# Side-chain changes in a minibinder against a YbhB/YbcL family protein

The target was a YbhB/YbcL family Raf kinase inhibitor-like protein from Actinomycetes.

Target sequence: MTPHEPAREGSIRVTGGTGDDCCVQPGVNEGDEIPRRFTCDGIDVSPPLNFTGLPEQTAELAVLVEDPDAPTGTFTHWVMWGIEPDLSGLGEGEAPTGAVQGRNDFGRRAYGGPSPPRGRSHRYVFEVLALSEPLGLAEGASAADLRRATAGKVLASGRLTGRYRRG

Starting binder: MPANRELTPEEADLARDLYQAIDEIVLDPGSTEESFKAGVREIQAEHPGVVDAFLEMNEVPRNPKMAEFLDLIRRAAR

All structures and effects on binding described here came from computation rather than experiment.

## 1. R62K and A77L

R62K, in a binder loop, and A77L, in helix 4, were together predicted to stabilize the complex. Lys62 kept the arginine's contact with target Gly73 and salt bridge to Asp105, and added a hydrogen bond to the Thr74 backbone. Binder Asn63 switched its hydrogen bond from the backbone of target Thr72 to that of Pro71. Position 77 made no steady contact, but neither change was tested alone. This candidate became the parent.

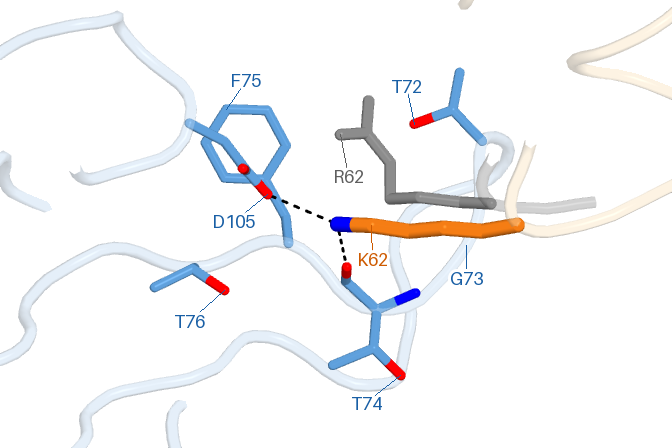
R62K near target Gly73, Thr74 and Asp105, with the old side chain gray, the new one orange and target residues blue. Dashes in these pictures mark polar contacts in a single prediction; the text goes by what most predictions agree on, which may be fewer bonds.

## 2. R16M and Y19P

With R16M and Y19P in helix 1, predicted binding was far weaker, and the binder could not be placed reliably. In the parent, Arg16 lay against target Phe106, while Tyr19 touched Phe75 and hydrogen-bonded to the Asp105 backbone. Proline removed that ring and may also have distorted the helix. The parent was kept.

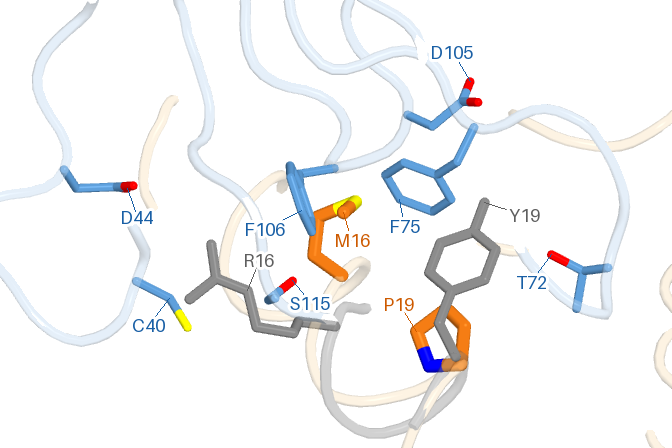
R16M and Y19P overlaid on the parent's pose, near target Phe75, Asp105 and Phe106.

## 3. E6K and A15L

Combining E6K, in the N-terminal loop, with A15L, in helix 1, made predicted affinity fall steeply and left the binding mode uncertain. Binder Glu6 had formed a salt bridge with target Arg108 and a hydrogen bond to the Arg109 backbone, so lysine there plausibly met repulsion. Ala15 had only grazed target Phe106, and the leucine's effect could not be separated. Both changes were dropped.

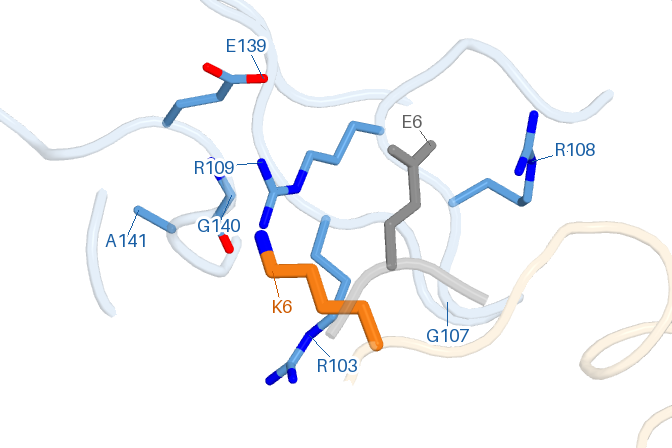
E6K overlaid on the parent's pose, near target Arg108 and Arg109.

## 4. A15V

A15V alone made the modelled interaction much stronger. Valine reached from helix 1 to rest on target Phe106, and its added nonpolar surface probably filled space that alanine had left beside the ring. Binder Met57 also gained contact with target Gly107, while binder Tyr19 lost its hydrogen bond to the target's Asp105 backbone. This candidate became the parent.

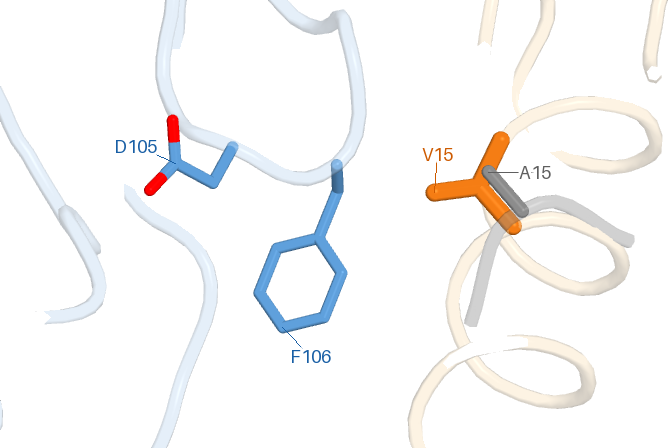
A15V beside target Asp105 and Phe106.

## 5. E6K and D23S

The candidate carrying E6K and the helix 1 change D23S ranked far lower. Lys6 touched target Arg109 but lost the glutamate's salt bridge and hydrogen bond, and binder Leu7 lost its backbone hydrogen bonds to target Gly107 and Arg108. Ser23 kept contact with target Pro117 but not Pro71. Charge reversal may have loosened the N-terminal loop, although the serine could also have contributed. The parent stood.

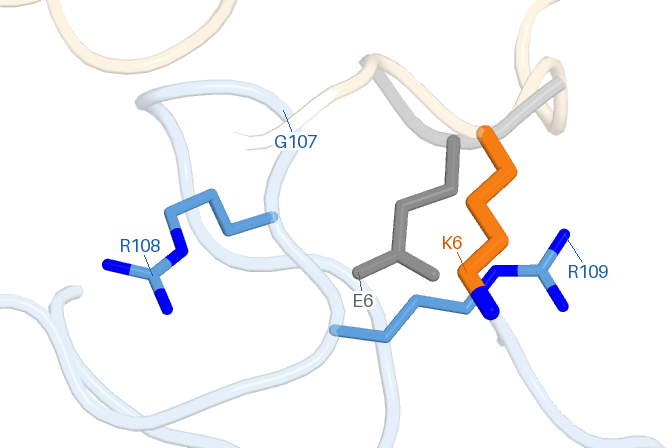
E6K beside target Gly107, Arg108 and Arg109.

## 6. Y19F and M57S

Y19F in helix 1 and M57S in helix 3 were predicted to destabilize the complex greatly. Phe19 still met target Phe75 and also reached Thr72. Ser57, however, only brushed target Arg103, whereas methionine had lain against both Arg103 and Gly107. Contacts around target Pro71 to Thr76 also rearranged. Lost packing at position 57 was a plausible but unisolated cause, and neither change was retained.

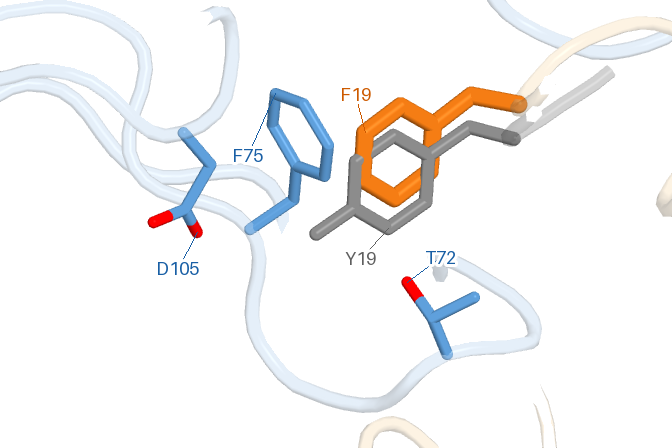
Y19F near target Thr72, Phe75 and Asp105.

## 7. A12Y and R16L

Predicted affinity fell sharply with A12Y and R16L, both in helix 1, and no dependable pose emerged. Binder Ala12 had sat against target Phe106 and Arg108, where tyrosine may have been too bulky. Leucine also could not reproduce the salt bridge that Arg16 made with target Asp44 in this parent. The candidate was discarded.

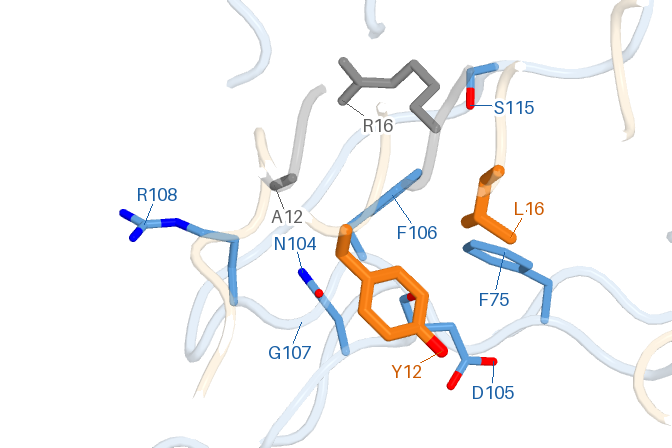
A12Y and R16L overlaid on the parent's pose, near target Phe106, Arg108 and Ser115.

## 8. A3S and R16I

A3S, near the N-terminus, together with R16I gave much weaker predicted binding. Position 3 scarcely touched target Arg103 before or after. Ile16 remained on target Phe106 but lost the Asp44 salt bridge and the Ser115 contact, suggesting that arginine's reach and charge supplied something a hydrophobic group could not. The parent was unchanged.

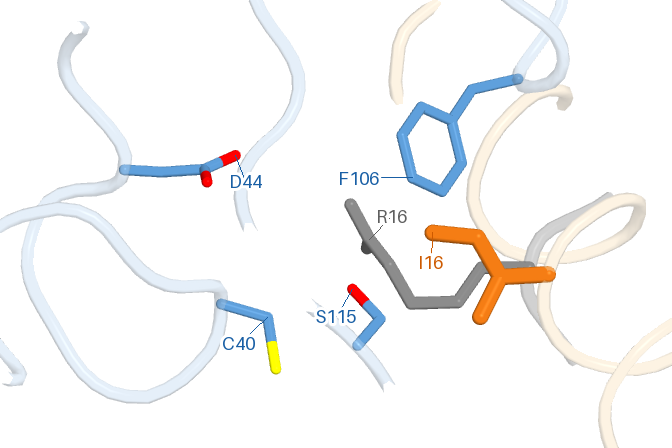
R16I near target Asp44, Phe106 and Ser115.

## 9. E6Y

With E6Y as the only change, the modelled interaction became far weaker. Tyrosine spread across target Arg103, Arg109 and Gly140, but the Arg108 salt bridge and Arg109 backbone hydrogen bond disappeared. Binder Leu7 also lost its hydrogen bond to target Arg108. Aromatic packing apparently could not replace an acidic anchor among these arginines, and Glu6 stayed.

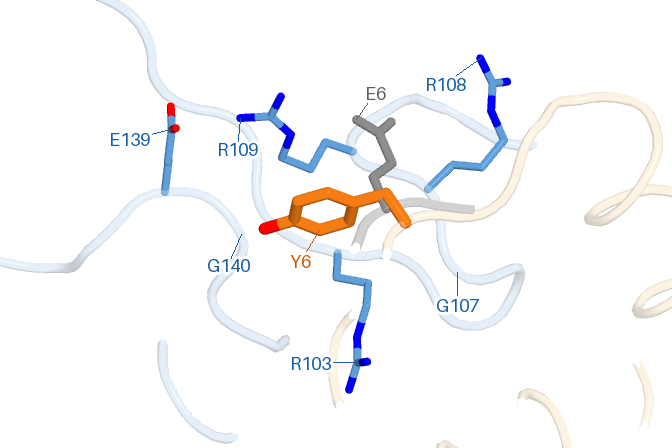
E6Y among target Arg103, Arg108, Arg109 and Gly140.

## 10. A12D

The single change A12D was predicted to destabilize the complex severely, leaving no trustworthy pose. Although target Arg108 offered a nearby positive charge, binder Ala12 had also fitted against target Phe106. A larger, charged group was probably hard to accommodate at this close contact. Alanine was retained.

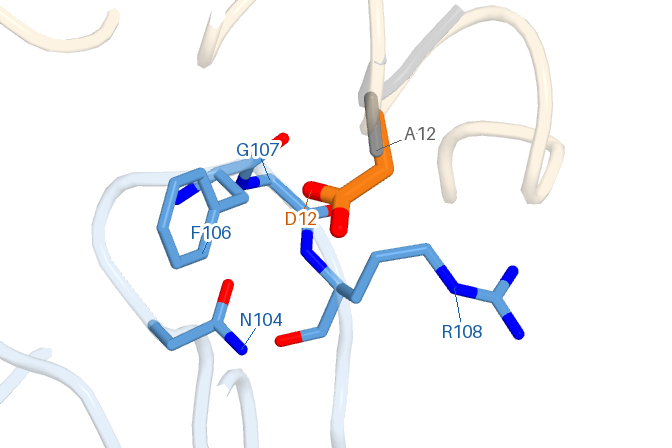
A12D overlaid on the parent's pose, near target Phe106 and Arg108.

## 11. L7F and A12K

L7F in the N-terminal loop, paired with A12K, ranked far lower and gave no well-defined complex. Binder Leu7 had rested on target Gly107, with its backbone hydrogen-bonded to Gly107 and Arg108. Phenylalanine may have disturbed that fit, while Lys12 introduced bulk and like charge beside target Arg108. Neither change was carried forward.

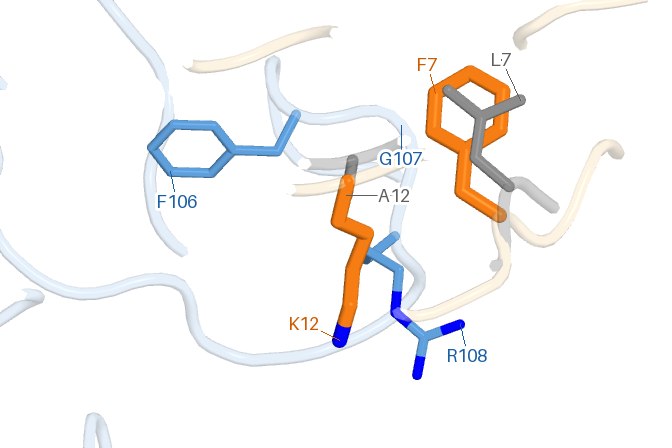
L7F and A12K overlaid on the parent's pose, near target Phe106, Gly107 and Arg108.

## 12. P9L and K65L

Predicted affinity rose with P9L in helix 1 and K65L in helix 4. Leu9 lay against target Arg108, as proline had. Leu65 met target Pro71, whereas lysine had made no steady contact. This new nonpolar pairing may have explained the gain, although the changes were not separated. The candidate became the parent.

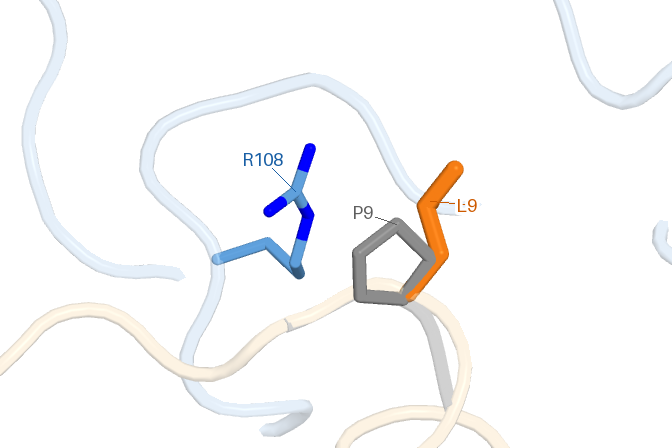
P9L beside target Arg108.

## 13. M66K

M66K, in helix 4, made predicted binding much weaker. Both side chains touched target Thr72, so the contacts did not explain the loss. One possibility was that lysine's charge was poorly tolerated where methionine had been sheltered. Met66 was kept.

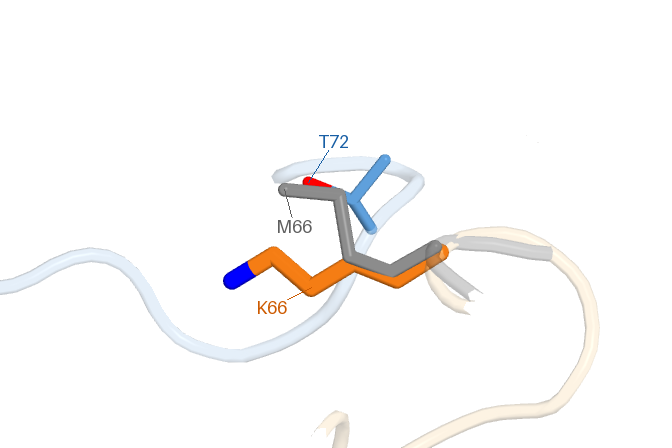
M66K beside target Thr72.

## 14. A12I and M57Y

The modelled interaction weakened greatly with A12I and M57Y. Ile12 still touched target Arg108, and Tyr57 still touched Arg103 and Gly107, but both positions lost target Phe106. Binder Glu6 lost its salt bridge and hydrogen bond, and binder Leu7 its hydrogen bond to target Gly107. Extra bulk at either site may have pushed the binder off this loop. The parent stood.

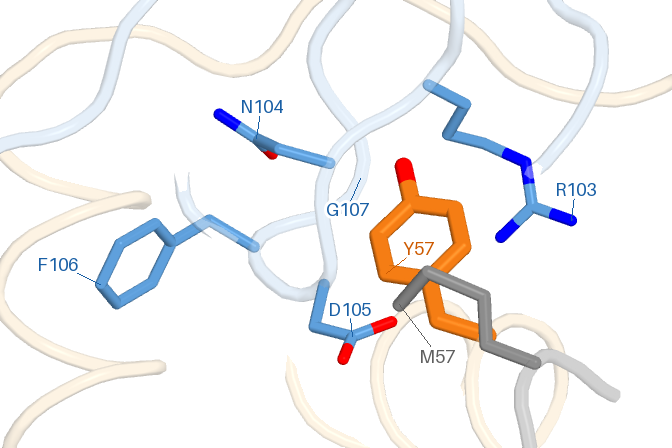
M57Y near target Arg103, Phe106 and Gly107.

## 15. L9D and N63M

L9D and the loop change N63M together ranked lower. Asp9 formed a salt bridge with target Arg108. Met63 touched target Thr72 and Gly73 but lacked asparagine's hydrogen bond to the Pro71 backbone, and binder Leu65 also lost contact with that proline. These losses may have outweighed the new charge pair. Both changes were dropped.

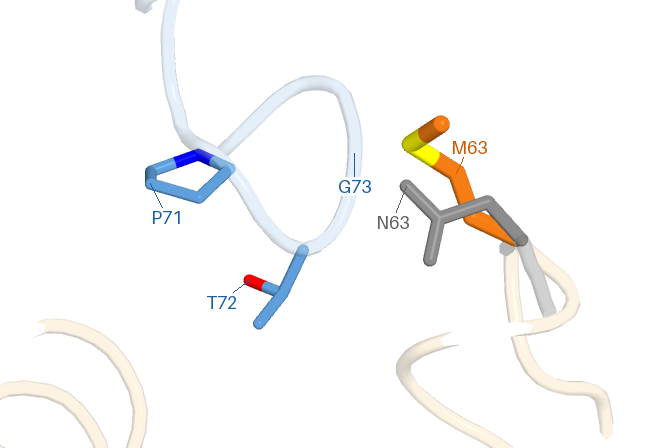
N63M beside target Pro71, Thr72 and Gly73.

## 16. L9N and Q20S

L9N and Q20S, both in helix 1, left predicted affinity essentially unchanged. Asn9 hydrogen-bonded to target Arg108 in place of leucine's packing. Gln20 had only skimmed target Ser115 and Arg166, and serine made no steady contact. Binder Arg16 also lost contact with target Ser115. Both changed positions appeared tolerant, but the parent was kept.

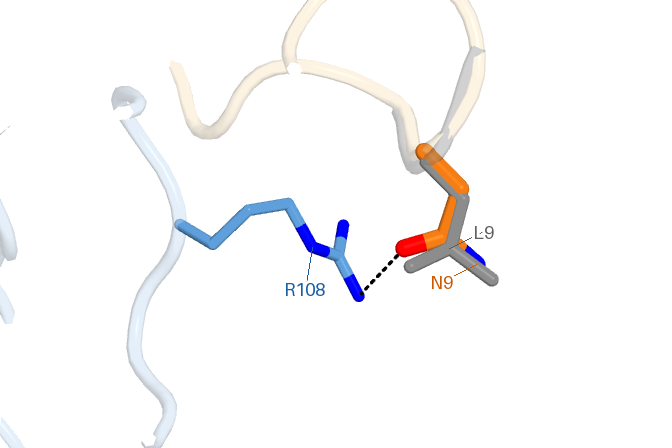
L9N beside target Arg108.

## The final design and what the target favored

The best design was candidate 12, carrying P9L, A15V, R62K, K65L and A77L. It ranked far higher than the start and had a confidently predicted interface.

Final binder: MPANRELTLEEADLVRDLYQAIDEIVLDPGSTEESFKAGVREIQAEHPGVVDAFLEMNEVPKNPLMAEFLDLIRRALR

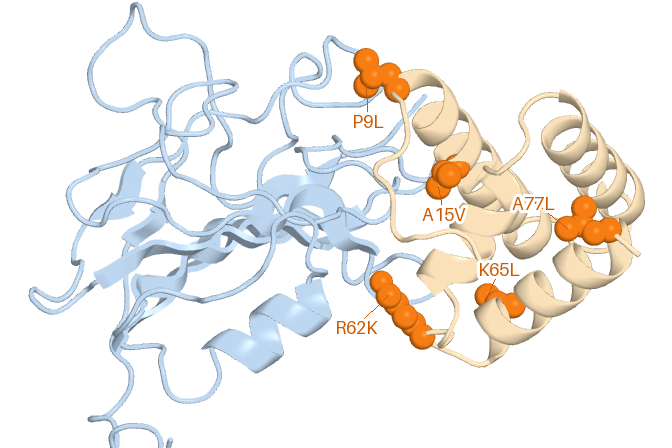
The whole final complex, with the target pale blue, the binder pale orange and side chains that differ from the start as orange spheres.

Along the target's Arg103 to Arg109 loop, the predictions favored acidic binder Glu6, paired with target Arg108, and intact backbone hydrogen bonds from binder Leu7. Around target Phe106, they favored small Ala12, modestly larger Val15, long, basic Arg16 and flexible Met57 in the binder. A15V was the only gain traced to a single change. Binder Tyr19 supplied an aromatic partner for target Phe75, and Asp23 and Leu27 contacted target Pro117.

Along target Pro71 to Thr74, the favored binder combined hydrogen bonds from Lys62 and Asn63 with nonpolar packing from Leu65 and Met66, and Lys62 also paired with target Asp105. Binder positions 9 and 20 seemed more permissive.

The changes most clearly to avoid, each disfavored on its own, were tyrosine at binder position 6, aspartate at 12 and lysine at 66. Evidence from paired changes also argued against lysine at 6, bulky residues at 12, hydrophobic replacements at 16, proline at 19, and serine or tyrosine at 57.